Interviewer: The target has a methionine at the very tip of its chain, part of a site made largely of loops. It is a Bacterial toxin 43 domain-containing protein from Pseudomonadota, possibly just one domain of it.

The target sequence: MNAGTSSTKALENFSPKRGSVEYIFDPNTSTLIVGNGRWTHSPLAASIKADTGSVVGGMFSRGSNGAMSTNEASGHFWRNWTPEVRQQFNQMMRSRGFDHLHHEGM

The starting design, an 84-residue minibinder: DPVRSVEAMGKLVPLPDGRYRLKLMLFVLDPDGDPDYAVMVKIPRSRRFRPGRRYRLHERVRFRDPNGRDREANVDVDVVAPPN

The two are predicted to dock like this:
């Protein structure tokens, strides 16, 4: 059973059934994984062998207009966000062609 | 629906009109005191504070948990109003 997905095509069509799901971004590899709702941030990060001292995460959802939304709400990893990692994350999402993304930083 | 245990961290964001808006990170804990989930909340009310001063704010906060259920909590946060 997959921990989540990092496929651009699958993410274009993915919407959490209700609420939001965890996501993890590893800035060392620019690897994104969006969970399936069954995995919290720590095991999701472990599934891609991310370094816990640098990995970031938050919650992923979709707005009423279908736009992707992310934030930085992760009890384990919220402190790892920096302005530089935030910029890297936004650039990675843009490079995948994800328009209308709203990322809410702390 | 009230949550049983929450810790909070807050930040005052200066607005162009000299007011501030409060952002919160809520850490909802399980019965063992470990983090269960976190939620970011923006309080829509803008307020005046004296720049440079420290405040302890008491907020009743409504939010949606990761499963989409409406929740609420009372939290206390220590914040500093940044210069603006």
């Amino acid at each position: 059973m997959n921990a989540g997905t990092s496929s651009t095509k699958a993410l274009e069509n993915f919407s959490p059934k209700r609420g939001s799901v965890e996501y993890i971004f590893d800035p060392n590899t620019s690897t994104l994984i969006v969970g399936n709702g069954r995995w919290t941030h720590s095991p999701l990060a472990a599934s891609i062998k991310a370094d816990t001292g640098s990995v970031v995460g938050g919650m992923f959802s979709r707005g009423s207009n279908g736009a992707m939304s992310t934030n930085e709400a992760s009890g384990h990893f919220w402190r790892n966000w920096t302005p530089e990692v935030r910029q890297q994350f936004n650039q990675m999402m843009r490079s995948r062609g994800f328009d209308h993304l709203h990322h809410e930083g702390m | 629906d009230p949550v049983r245990s929450v810790e909070a961290m807050g930040k005052l964001v200066p607005l162009p009109d000299g007011r501030y808006r409060l952002k919160l990170m809520l850490f909802v804990l399980d019965p063992d005191g470990d983090p269960d989930y976190a939620v970011m909340v923006k309080i829509p009310r803008s307020r005046r504070f004296r720049p440079g001063r420290r405040y302890r704010l008491h907020e009743r906060v409504r939010f949606r948990d990761p499963n989409g259920r409406d929740r609420e909590a009372n939290v206390d946060v220590d914040v500093v109003a940044p210069p603006n």

How do they meet?

Designer: The structures and outcomes here all come from computation, with nothing measured in an assay. Three binder strands lie against the target's final residues, E104 to M106, its loop from N71 to G75, and the helix residue W78. Each mutant is compared with the parent, the best design so far.

Interviewer: Binder loop residue P66 rests on the target's M59 and makes a backbone hydrogen bond with its S20. Should I worry about P66T?

Designer: No, predicted binding is about the same, and the parent stays. Threonine finds no steady partner, and binder M25 loses touch with target W78. Those contacts appear dispensable.

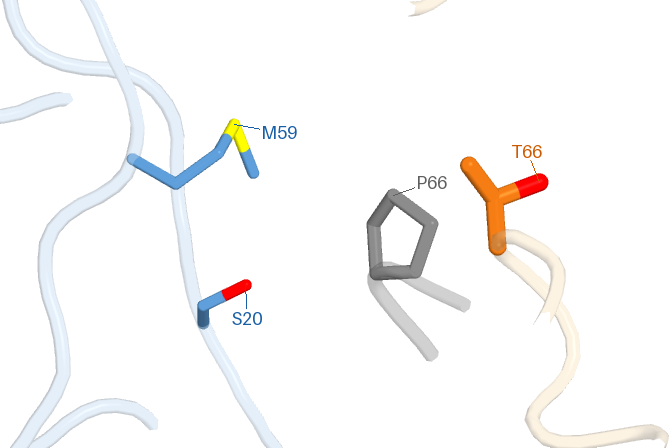
P66T beside target S20 and M59, with the old side chain gray, the new one orange and target residues blue. In every panel, a dashed line is a polar contact in that particular model; only those that persist from model to model count as bonds in the text.

Interviewer: K23, on the binder's second strand, forms a salt bridge with target E104 and a hydrogen bond to the backbone of G105. Does K23M weaken or strengthen binding?

Designer: It weakens it, by the prediction, and the mutant has no reliable placement. Methionine has similar reach but lacks the charged amino group that both bonds presumably need.

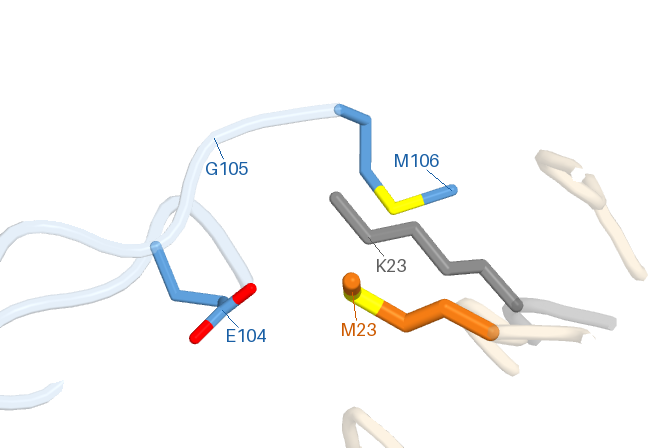
K23M with target E104, G105 and M106.

Interviewer: On the third strand, binder M40 nestles among target N71, E72, A73 and E104 to M106, while binder K42 lies against E104 in a salt bridge. What happens with M40F/K42I?

Designer: Binding probably deteriorates a great deal, and the docking becomes uncertain. A rigid ring may fit poorly where methionine bends, and isoleucine cannot pair with a charge. Either swap, or both, could be responsible.

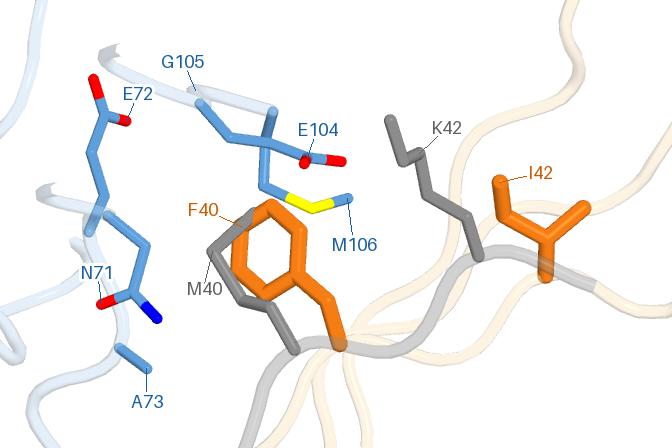
M40F/K42I with target N71, E72, A73, E104, G105 and M106.

Interviewer: Binder F27, on the second strand, leans on target G75 and W78. What happens to binding in the F27L mutant?

Designer: It likely stays put, so the parent is retained. Leucine keeps G75 but loses W78. Elsewhere, binder K23 picks up target M106 and binder P66 lets go of its partners. A smaller hydrophobic side chain seems sufficient here.

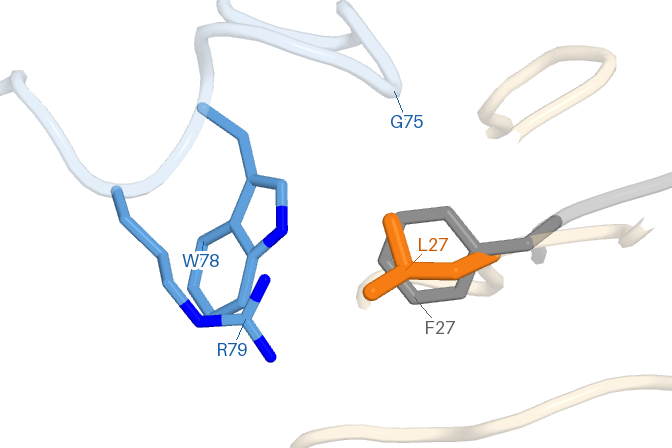
F27L with target G75, W78 and R79.

Interviewer: Binder L24, on that same strand, only grazes target M106. Is L24D neutral?

Designer: No, it is predicted to be detrimental, with no dependable binding position. Side chains alternate direction along a strand, so L24 probably points into the binder's own core, where a charge would be costly.

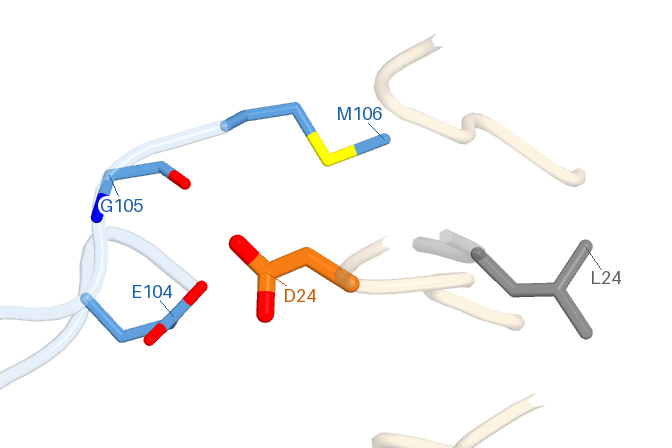
L24D laid onto the parent's pose, with target E104, G105 and M106.

Interviewer: Should I be concerned about L24V, at that same lightly touching position?

Designer: Yes, binding is predicted to worsen sharply, again without a convincing complex. Valine is hydrophobic, so charge cannot explain both results. Leucine's size and shape may support the strand, though the target contacts don't explain why valine costs so much.

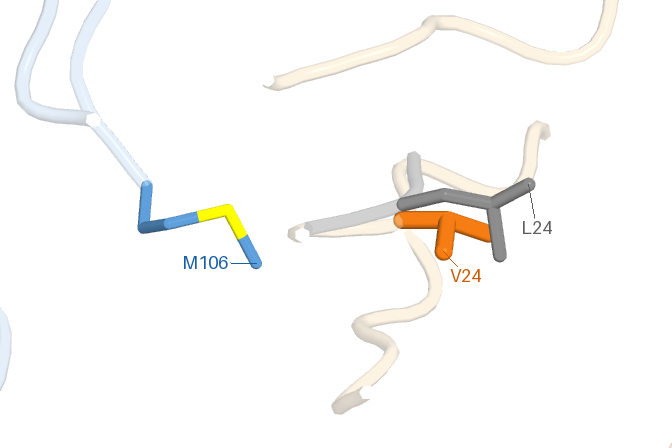
L24V near target M106.

Interviewer: Back to binder M40, between the target's N71 loop and its tail. Does M40N weaken or strengthen binding?

Designer: It greatly weakens predicted binding, and no trustworthy pose emerges. Asparagine is shorter and polar, so it probably cannot fill the space between those segments. This time the loss belongs to position 40 alone.

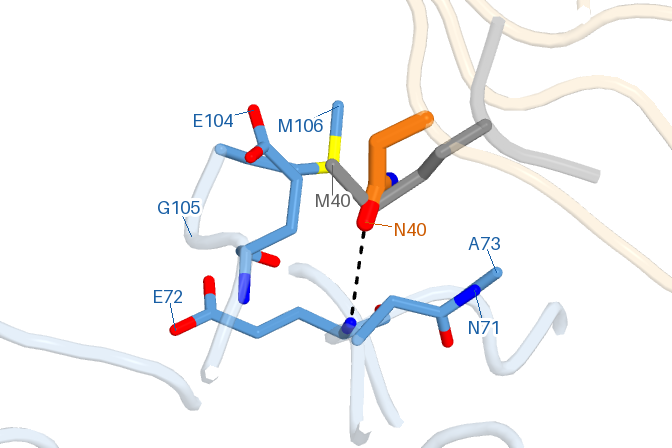
M40N with target N71, E72, A73, E104, G105 and M106.

Interviewer: Binder M9, on the first strand, touches target W78 and M106, and K42 still pairs with target E104. What happens when the binder carries M9R/K42Y?

Designer: Binding probably declines, and the model cannot settle on an arrangement. Arginine brings charge to a hydrophobic patch, while tyrosine trades a salt bridge for bulk. Their effects cannot be separated.

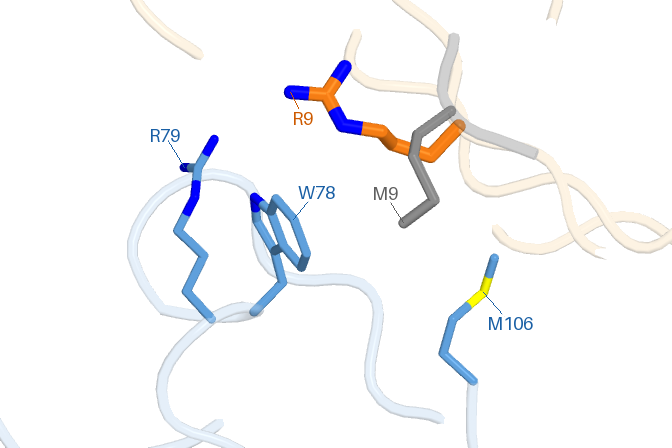
The M9R swap of M9R/K42Y, with target W78, R79 and M106.

Interviewer: Binder A38, on the third strand, sits against target A73 and S74, and binder loop residue N67 brushes target R18. What about binding in A38L/N67R?

Designer: It likely goes down, with the binder's position left in doubt. Leucine might crowd the target loop, or the new arginine might repel R18. This pair cannot tell us which.

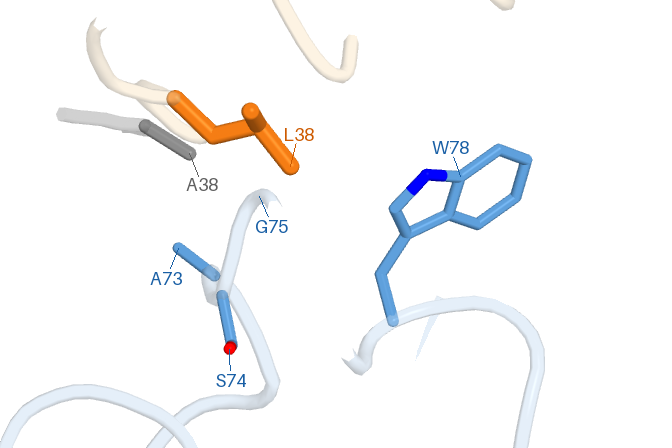
The A38L swap of A38L/N67R, with target A73, S74, G75 and W78.

Interviewer: K42N/P66K replaces the binder lysine paired with target E104 and the proline by target S20 and M59. Is that neutral?

Designer: No, it is predicted to be beneficial, and this mutant becomes the parent. N42 hydrogen-bonds to E104, while K66 has no lasting target contact. Binder K23 gains target M106, and binder M25 loses target W78. A neutral hydrogen-bond donor may serve E104 well enough with K23 nearby, but neither swap can take the credit alone.

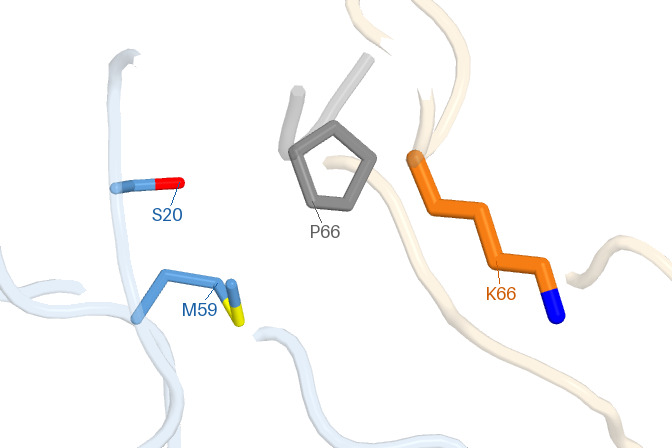
The P66K swap of K42N/P66K, with target S20 and M59.

Interviewer: Binder K11, on the first strand, lies along target M106 and hydrogen-bonds to its backbone. Is K11E cause for worry?

Designer: Yes, predicted binding falls steeply, and no credible pose remains. Glutamate cannot donate that bond. M106 also ends the modelled chain, so its terminal carboxylate could attract lysine and repel glutamate.

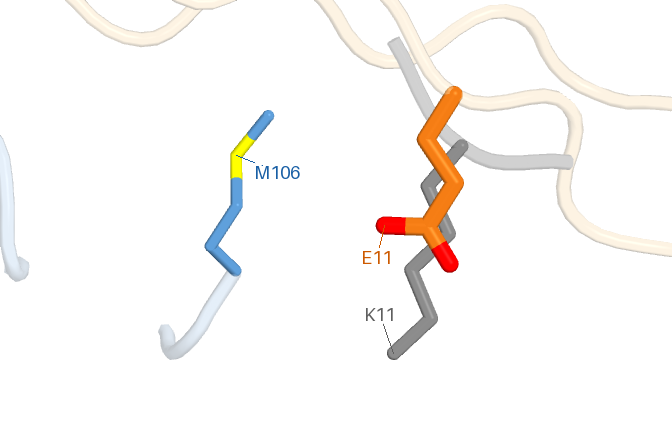
K11E beside target M106.

Interviewer: In this parent, binder M40 touches target N71, E72, A73, E104 and M106. Does M40L weaken or strengthen binding?

Designer: It is expected to weaken it. Leucine holds E104 and M106 but loses the three loop residues. Together with the asparagine result, that suggests the position needs methionine's long, flexible reach as well as its hydrophobicity.

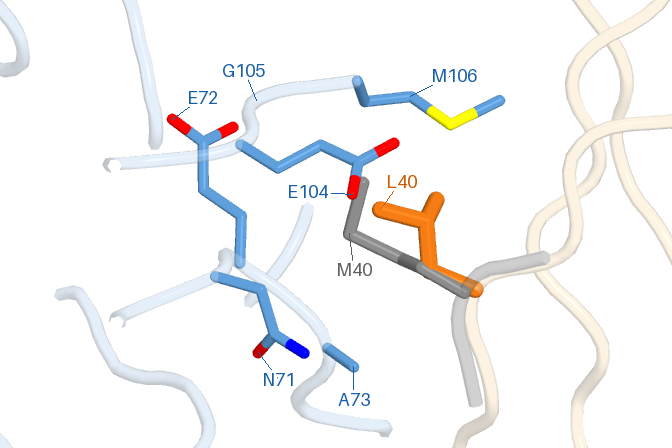
M40L with target N71, E72, A73, E104, G105 and M106.

Interviewer: Binder N42 now hydrogen-bonds to target E104. What happens when the binder carries N42D?

Designer: Binding probably deteriorates. Aspartate has almost the same shape, but it puts a negative charge close to E104. A hydrogen bond has likely given way to repulsion.

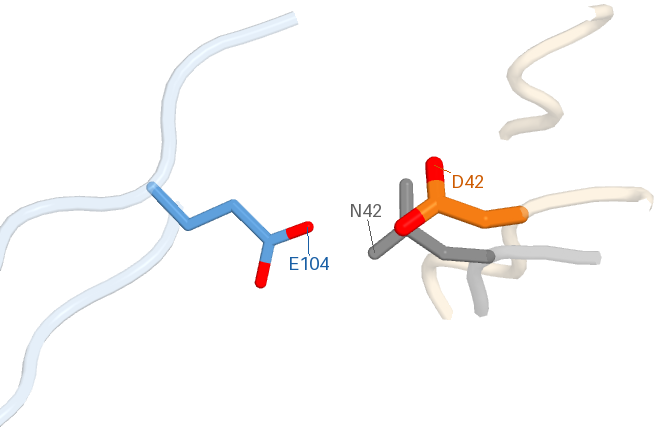
N42D beside target E104.

Interviewer: Binder A38 still sits on target A73 and S74. What happens to binding with A38L by itself?

Designer: It likely drops a long way. Leucine actually touches more, adding target G75 and W78, while binder R69 ends up near the like-charged target R18. The hydrophobic bulk may nudge the binder into a poorer position. More contact need not mean a better fit.

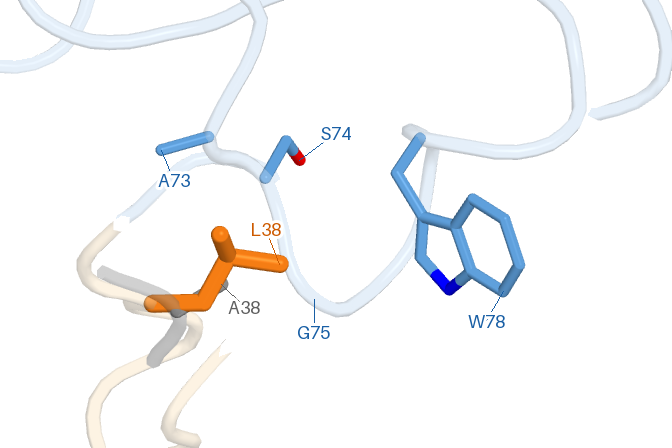
A38L with target A73, S74, G75 and W78.

Interviewer: Is N42E, another replacement for the binder's hydrogen bond to target E104, a neutral change?

Designer: No, the prediction has it as detrimental. The longer acid also lands near E104. Since both acids do worse, charge is a likelier cause than length.

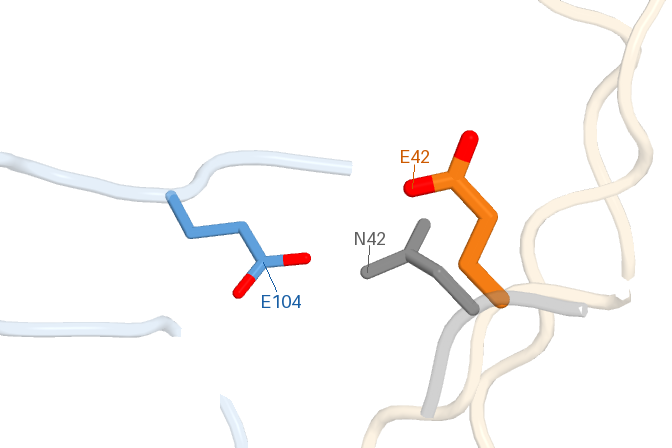
N42E beside target E104.

Interviewer: Should I worry about A38D, where the binder's alanine meets target A73 and S74?

Designer: No, it should enhance binding, and it joins the parent. Aspartate keeps both contacts and adds hydrogen bonds to target H41 and the backbone of G75. Binder M25 regains target W78 and F27 gains target S74, while M40 gives up target A73. This spot apparently has room beyond alanine for a group that satisfies its hydrogen-bond donors, which leucine cannot do.

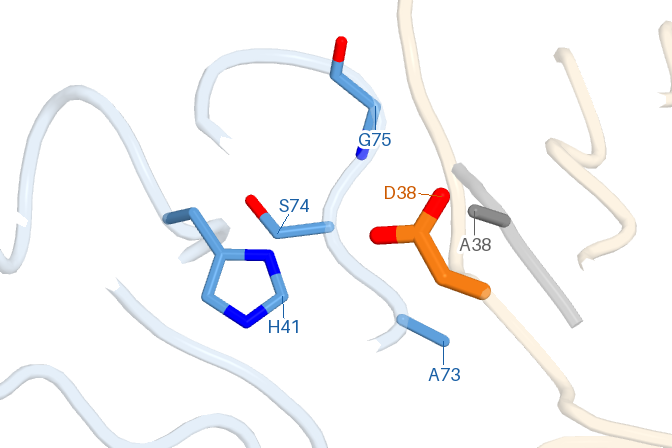
A38D with target H41, A73, S74 and G75.

Interviewer: Binder M9 still touches target W78 and M106. Does M9V weaken or strengthen binding?

Designer: It strengthens predicted binding, and the swap is kept. Valine holds W78 and releases M106, while binder loop residue D34 gains a hydrogen bond to target H76. Valine suits strands and may let the binder settle differently, but the contacts alone don't establish the reason.

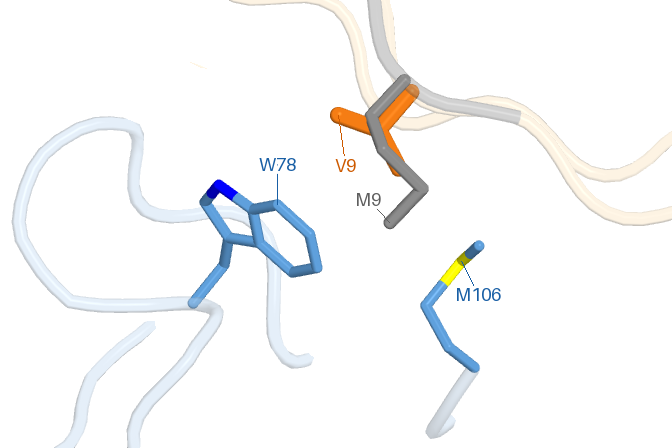
M9V with target W78 and M106.

Interviewer: Which design comes out best overall?

Designer: The one carrying M9V/A38D/K42N/P66K. Its predicted binding is far better than the starting design's, and its interface is modelled with confidence.

Its sequence: DPVRSVEAVGKLVPLPDGRYRLKLMLFVLDPDGDPDYDVMVNIPRSRRFRPGRRYRLHERVRFRDKNGRDREANVDVDVVAPPN

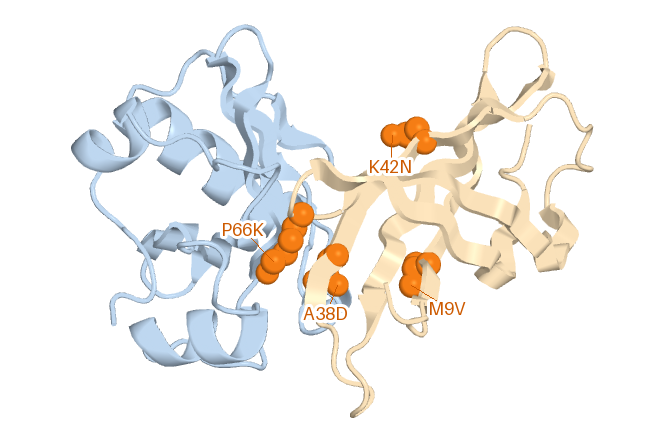
The final complex, with the target pale blue, the binder pale orange and side chains that differ from the start as orange spheres.

Interviewer: So what does this target want from a binder?

Designer: At the target's tail, the predictions favor positive charges and hydrogen-bond donors: binder K11 for the backbone of M106, K23 for E104 and G105, and N42 for E104. They favor methionine at binder position 40, spanning from the target's N71 to that tail, and aspartate at 38, bonding to its H41 and G75.

Binder V9, M25 and F27 give target W78 a hydrophobic cover, though leucine at 27 seems tolerated in the starting design. Binder D34 and P35 add contacts around target H76, while position 66 appears to need no target contact.

On the binder, the predictions argue against acids at 11 or 42, losing the charge at 23, leucine at 38, and shorter side chains at 40. They also favor keeping L24, which hardly meets the target but probably supports the strand that does.